Nanobody edits against a plasmid stabilization system protein

The target is a bacterial plasmid stabilization system protein.

Target sequence: MKIRFLKPAQAEVDDAVLWYDSQSFGLGTQFLDDLDRAVRRIVSYPLSCPAIEPNLRRCLLSRFPYGLIYGVGADTIIVVAVSHLHREPRYWINRILNEGK

Starting nanobody, numbered sequentially rather than by an antibody scheme: QLQLVESGGGLVQAGGSLRLSCTASGRIAYMGWFRQGPGKEREFVASIDSNGLRTYYADSVKGRFTISRDNAKNTLYLQMNSLKSEDTAVYYCAKISYFAILLGGNDEDYVDVWGKGTRVTVSS

Co-folded model of the target and the binder:
């Protein structure tokens, strides 16, 4: 299966990396390794993570307090958000409403 | 607005070397180089992570090109050695997401900001 990140989700990864690197040298790289492991899980087992909305699932990172919010299409996984777990629930919900615009 | 300005392009003989620079107006997590040869689609060349620990190269340039960055100067470099006529292109600096790298490194959908480009011509 192919995987695609919406632009706001890409920005969240970039922001997290810059923030973790500002806390300790190389910590942003460790965040990306944890993210890569979650991405590999989703690609291999798209339906293994719990549904949180009718068409969206959340895969938690193992070391960092983040979740991948994603939907499963016919041949493509779309990551809607890379969400810090302490952010307001469902702040990303309108991203799927604006997808085609 | 984030701005990317490339420099260092020019005319060089095959087998020669050039060093490209790209100065950014602010900090960028992932940066990379793309190029567009005459009559071709723009293609990925190289990318580098925020701290320089990880670098990625297209197969066509691996072993000949070296990407690096100086975060104190917000500057990205591309050292191009053993240049070939096939390397003739306009080279673009880019702000990229990690996912250009993770998903195969070639997807322009993961480029947020393009530089103006600098031309490299490799003569026989």
């Amino acid at each position: 299966m192919k995987i695609r990140f919406l632009k706001p989700a890409q920005a969240e990864v970039d922001d997290a990396v810059l923030w973790y690197d500002s806390q300790s040298f190389g910590l942003g790289t460790q965040f990306l390794d944890d993210l890569d492991r979650a991405v590999r899980r989703i690609v291999s087992y798209p339906l293994s993570c719990p549904a949180i909305e009718p068409n969206l699932r959340r895969c938690l990172l193992s070391r960092f307090p983040y979740g991948l919010i994603y939907g499963v299409g016919a041949d493509t996984i779309i990551v809607v958000a890379v969400s810090h777990l302490h952010r307001e629930p469902r702040y990303w919900i309108n991203r799927i409403l604006n997808e085609g615009k | 607005q984030l701005q990317l300005v490339e420099s260092g392009g020019g005319l060089v003989q095959a087998g020669g070397s050039l060093r490209l620079s790209c100065t950014a107006s602010g900090r960028i997590a992932y940066m990379g180089w793309f190029r567009q040869g005459p009559g071709k689609e723009r293609e990925f060349v190289a990318s580098i992570d925020s701290n320089g620990l990880r670098t990625y190269y297209a197969d066509s340039v691996k072993g000949r090109f070296t990407i690096s960055r100086d975060n104190a100067k917000n500057t990205l470099y591309l050292q191009m050695n053993s240049l070939k006529s096939e390397d003739t292109a306009v080279y673009y600096c880019a702000k990229i997401s990690y996912f250009a790298i993770l998903l195969g490194g070639n997807d322009e959908d993961y480029v947020d900001v393009w530089g103006k480009g600098t031309r490299v011509t490799v003569s026989s």

Every structure and binding change here is a computed prediction of a variant's interface, not a measurement.

Problem: Would the binder edit N51Y be expected to strengthen its grip on the target?

Solution: No, predicted binding stays roughly where it was. Neither version has a reliable placement on the target, so there are no contacts to compare. The starting design remains the incumbent, the best design so far, from which each candidate is made.

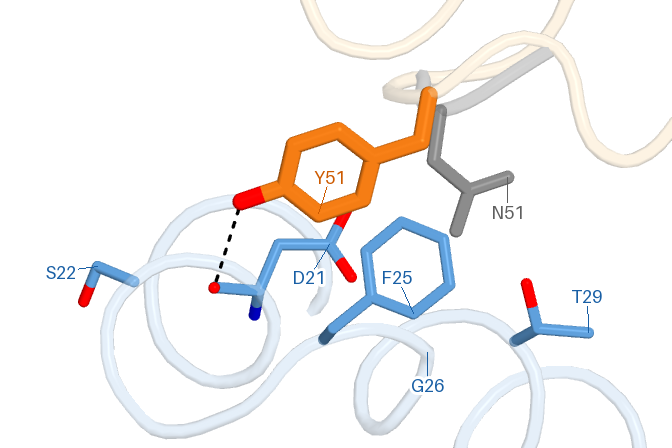
Binder edit N51Y is shown with target D21, F25 and T29, with the old side chain gray, the new one orange and target residues blue. Each close-up shows one of several predicted models, with close polar atoms joined by dashes; some don't hold up in repeat predictions, and the text doesn't count them.

Problem: Relative to the incumbent, is the L102I candidate predicted to be a tighter or a looser binder?

Solution: Neither; computed affinity is about the same. I102 rests against target V39, whereas the incumbent's placement is uncertain, but this contact brings no clear advantage.

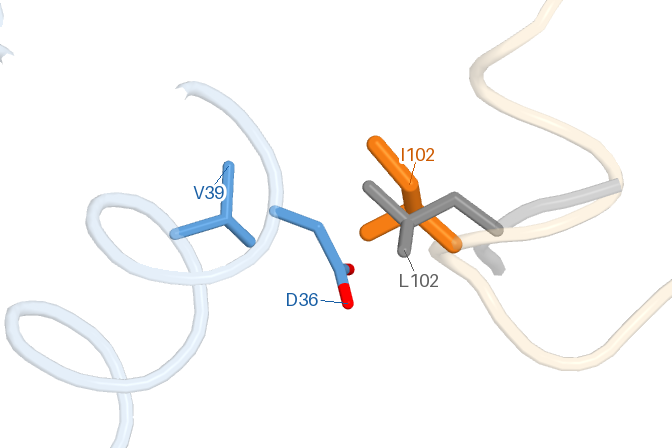
Binder edit L102I is shown with target D36 and V39.

Problem: Does S50R leave the binder's predicted affinity intact?

Solution: Yes, it is essentially intact. S50 has no dependable contacts, while R50 lies against target L18 and D21, yet the candidate does not displace the incumbent.

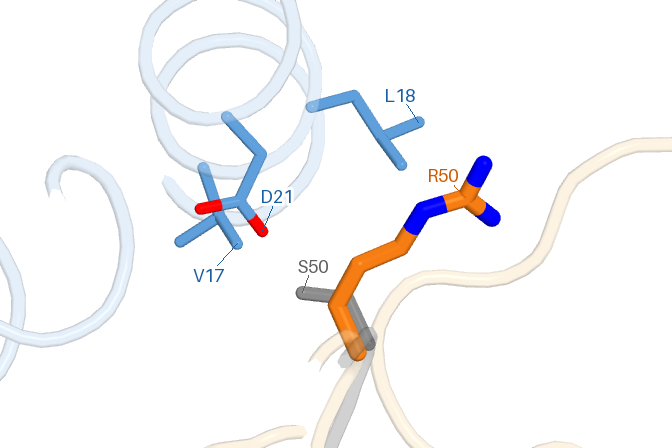
Binder edit S50R is shown with target V17, L18 and D21.

Problem: If you try R54Y in the binder, what outcome for binding would you predict?

Solution: Essentially no change. With either the charged or the aromatic side chain, the binding arrangement is unresolved.

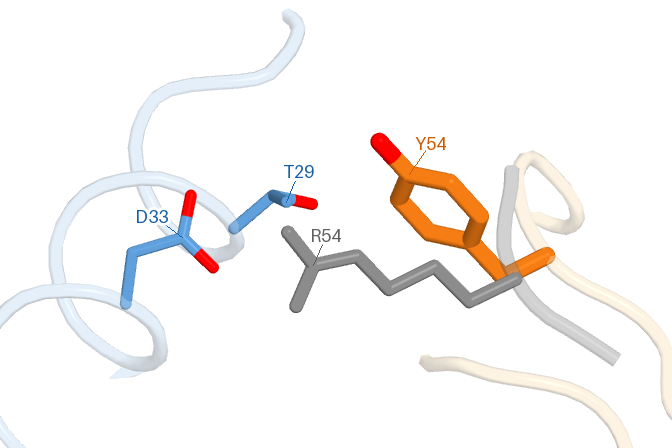
Binder edit R54Y is shown with target T29 and D33.

Problem: Is the S50G candidate predicted to bind more tightly than the incumbent?

Solution: No, about as tightly. Removing the serine side chain leaves the binder's position just as unclear.

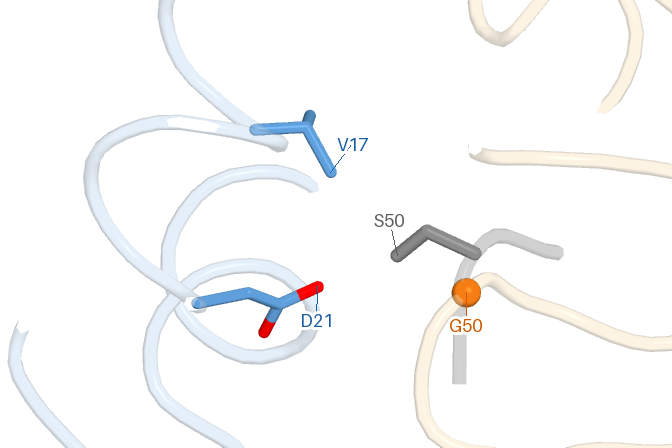
Binder edit S50G is shown with target V17 and D21.

Problem: Does the V111D candidate gain or lose predicted affinity compared with the incumbent?

Solution: Neither; modelled affinity is roughly conserved. An acid replaces a hydrophobic side chain, but neither version offers trustworthy contacts to interpret.

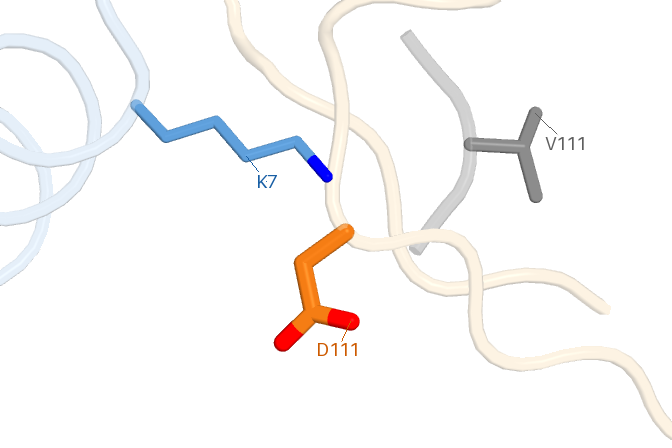
Binder edit V111D is shown with target K7, with the old binder laid onto the new pose.

Problem: Would A29Y strengthen the binder's modelled grip?

Solution: No, predicted binding hardly moves. The binder lacks a well-defined position with either the methyl group or the large ring.

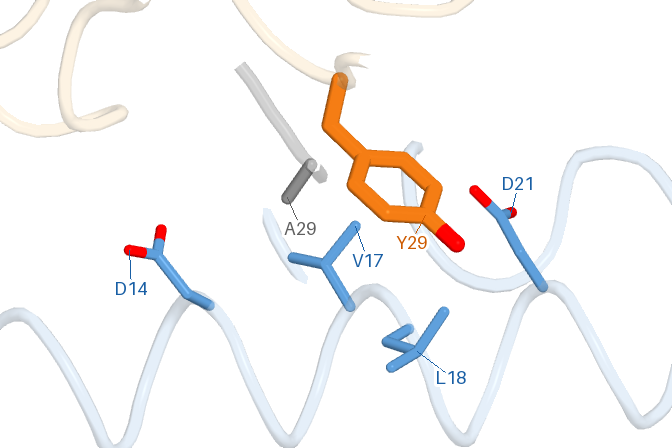
Binder edit A29Y is shown with target D14, V17, L18 and D21.

Problem: Is the D112H candidate expected to be a tighter or a looser binder than the incumbent?

Solution: Neither; predicted affinity roughly matches. Placement is uncertain with or without the negative charge, and the starting design is still the incumbent.

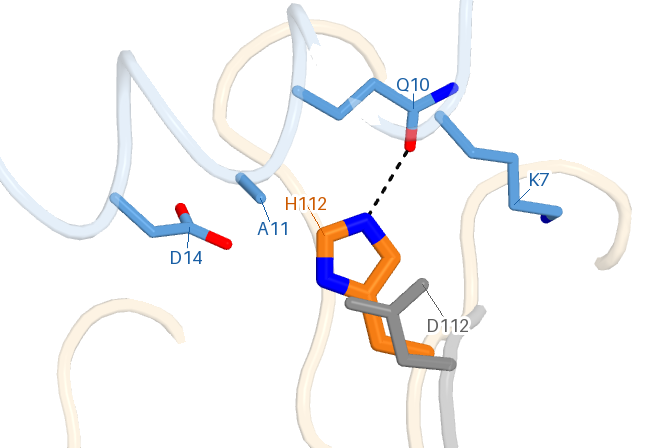
Binder edit D112H is shown with target K7, Q10, A11 and D14.

Problem: Does Y30F leave the binder's computed affinity unchanged?

Solution: No, predicted affinity increases greatly. The previously unsettled binder now has a defined position, with F30 nestled against target V13, D14, V17 and L32. Phenylalanine lacks only tyrosine's hydroxyl, which is probably costly to bury in this largely hydrophobic patch. Y30F is carried forward.

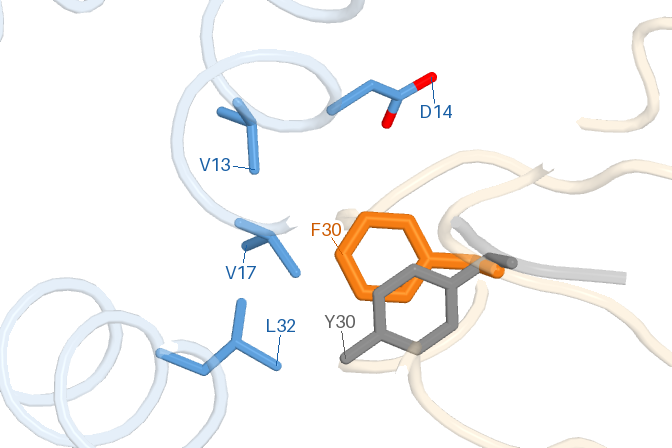
Binder edit Y30F is shown with target V13, D14, V17 and L32.

Problem: If you try Y98R in the new incumbent, what would you predict for binding?

Solution: A decline. Y98 contacts target F5, V13, L32 and L35 and hydrogen-bonds to D36. R98 forms a salt bridge with D36 but keeps only L32 of those hydrophobic partners. Binder D49 and L53 also lose contacts with target T29, and binder R54 loses its own bridge to D36. The new charge pair apparently cannot replace the ring's packing.

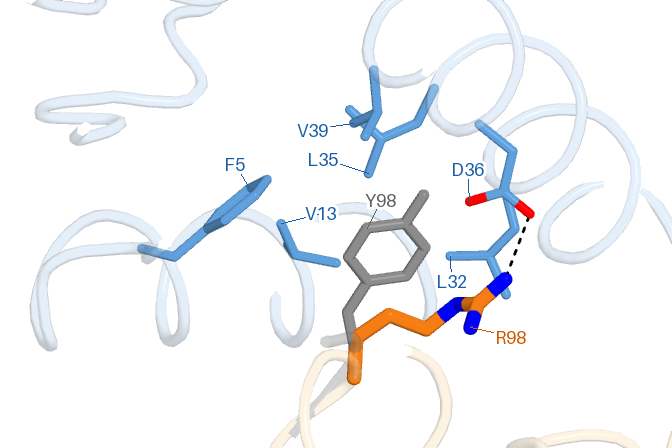
Binder edit Y98R is shown with target F5, V13, L32, L35 and D36.

Problem: Is the L102W candidate modelled to bind more tightly than the incumbent?

Solution: No, about as tightly. L102 only grazes target D36 and V39, while W102 presses against both and reaches R40. The salt bridge from binder K95 to target D14 disappears, perhaps offsetting the added packing. Leucine stays.

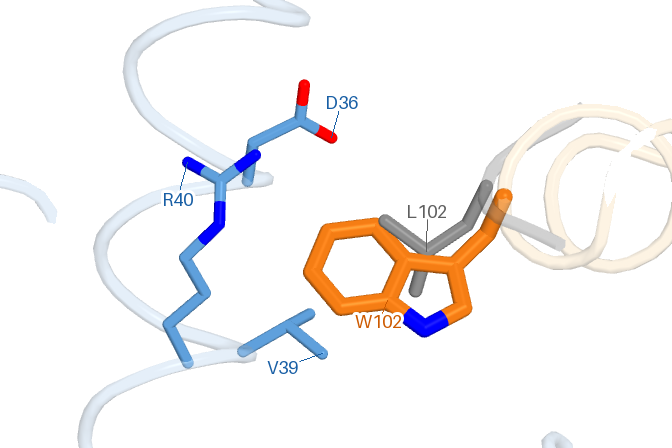
Binder edit L102W is shown with target D36, V39 and R40.

Problem: Does the I28F candidate gain or lose predicted affinity, and why?

Solution: It loses predicted affinity. Both side chains merely brush target L18, so the contacts do not explain the loss.

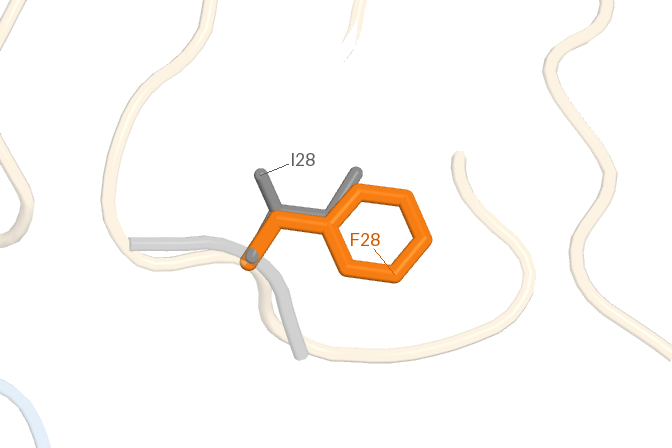
Binder edit I28F is shown with no target residue close enough to be drawn.

Problem: Would D49G be expected to strengthen the binder's grip?

Solution: No, it greatly weakens the predicted grip. D49 hydrogen-bonds to target T29 and sits against L32, whereas glycine makes no consistent contact. Binder R54 also loses its packing with T29, and binder K95 its bridge to target D14, suggesting that aspartate helps seat the wider interface.

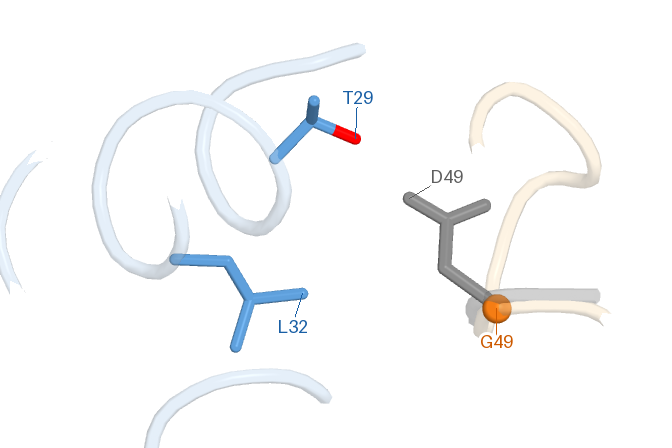
Binder edit D49G is shown with target T29 and L32.

Problem: Relative to the incumbent, is the F99L candidate predicted to be tighter or looser?

Solution: Tighter. Both side chains contact I3 and F5 on a target strand, but with leucine, binder Y98 gains a hydrogen bond to the backbone of target D36. The smaller residue may let its neighbor settle more closely. F99L joins Y30F in the incumbent.

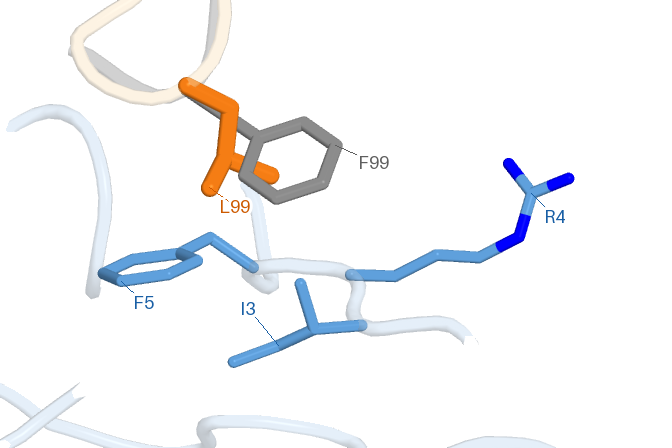
Binder edit F99L is shown with target I3, R4 and F5.

Problem: Does A29K leave the binder's predicted affinity intact?

Solution: No, predicted affinity drops sharply. A29 fits against target D14 and L18, while lysine keeps only L18 and the binder shifts. Binder S97 and Y98 gain hydrogen bonds to D14, but binder F30 loses target V13, V17 and L32. The long side chain seems to pry F30 from its patch.

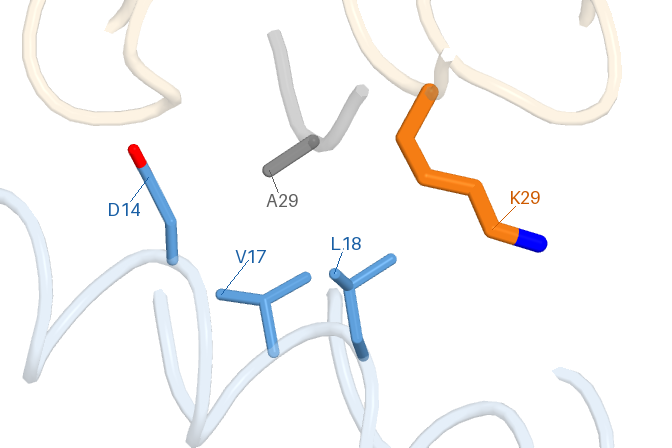
Binder edit A29K is shown with target D14, V17 and L18.

Problem: If you try A29W in the binder, what binding outcome would you anticipate?

Solution: A large predicted decline. Tryptophan also keeps only target L18, and the binder shifts with the same gains at target D14 and the same losses for binder F30. Such different side chains acting alike suggests that size is the trouble. A29Y probably made no difference earlier because there was no settled interface to disrupt.

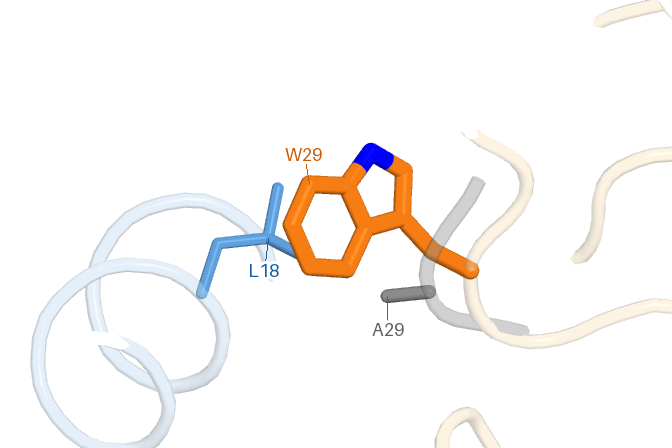
Binder edit A29W is shown with target L18, with the old binder laid onto the new pose.

Problem: Is the N51S candidate predicted to bind more tightly than the incumbent?

Solution: Yes, more tightly. N51 hydrogen-bonds to target D21 and T29 and leans against D21 and F25. Serine gives up that packing but keeps both bonds and adds one from its backbone to D21, while binder R54 gains contact with target L32. The shorter polar side chain may allow a closer approach. N51S is carried forward.

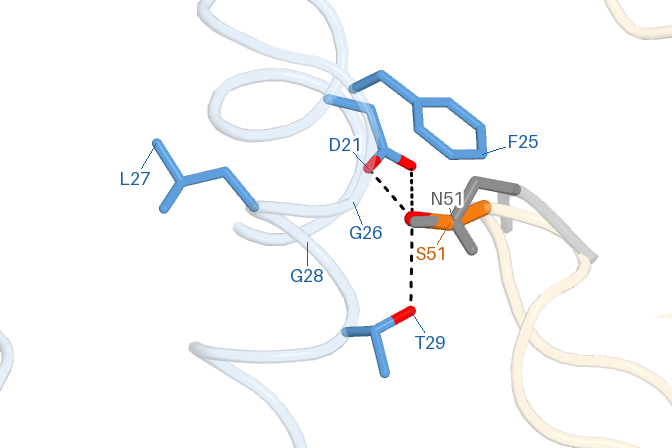
Binder edit N51S is shown with target D21, F25 and T29.

Problem: Does the S51M candidate gain or lose computed affinity compared with the incumbent?

Solution: It loses computed affinity. Methionine touches target D21 and F25 but makes none of serine's hydrogen bonds. Binder R27 loses its bond to the target L18 backbone, and binder F30 and D49 lose target V17 and L32, respectively. Nonpolar bulk appears a poor substitute for polar bonds here.

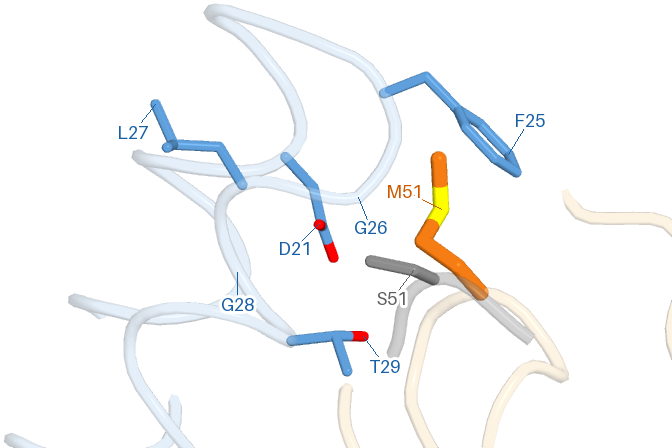
Binder edit S51M is shown with target D21, F25 and T29.

Problem: Would S51D strengthen the binder's modelled grip?

Solution: No, it weakens the predicted grip. Aspartate keeps the bond to target T29, touches F25 and bonds to the G26 backbone. However, it trades serine's bonds to target D21 for a close pairing of negative charges, which likely repel. Binder R27, S50 and R54 each lose a contact, although binder K95 gains a salt bridge to target D14.

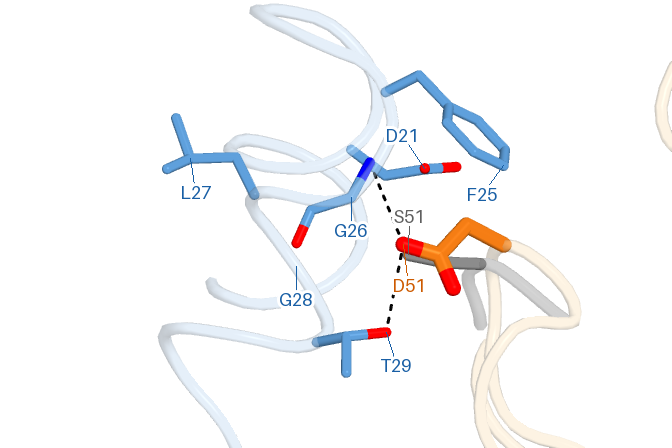
Binder edit S51D is shown with target D21, F25, G26 and T29.

The best design overall carries Y30F, N51S and F99L. It has a confidently modelled interface and is predicted to bind far better than the start.

Final sequence: QLQLVESGGGLVQAGGSLRLSCTASGRIAFMGWFRQGPGKEREFVASIDSSGLRTYYADSVKGRFTISRDNAKNTLYLQMNSLKSEDTAVYYCAKISYLAILLGGNDEDYVDVWGKGTRVTVSS

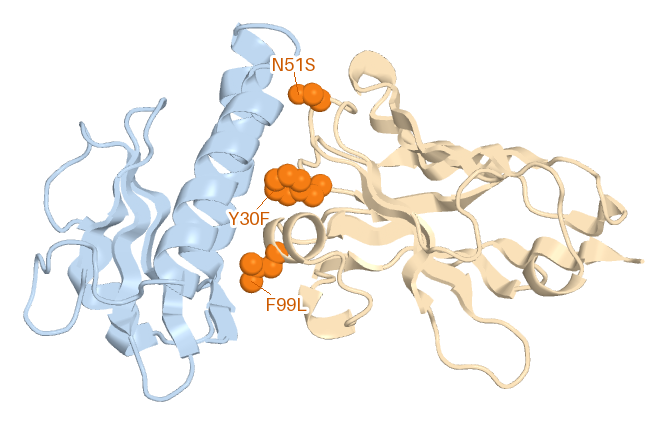
The final complex is shown with the target pale blue, the binder pale orange and side chains that differ from the start as orange spheres.

The predictions favor a binder that covers the target's hydrophobic helix faces and nearby strand. Phenylalanine at binder position 30, the source of the largest gain, meets target V13, V17 and L32. Tyrosine at 98 spans target F5, V13, L32, L35 and V39 while hydrogen-bonding to D36, and leucine at 99 suits target I3 and F5. Position 29 appears to need a small residue such as alanine, whereas 102 tolerates leucine or tryptophan.

Around this core, the predictions favor polar partners: aspartate at binder position 49 for target T29, and a small, uncharged serine at 51 for target D21 and T29. In the final model, binder S50 also bonds to target D21, binder R27 bonds to the target L18 backbone, and binder R54 forms salt bridges with target D33 and D36, though none of the three is varied once the interface is defined. The binder choices to avoid are tyrosine at 30, bulk at 29, phenylalanine at 28, glycine at 49, methionine or a negative charge at 51, and arginine at 98.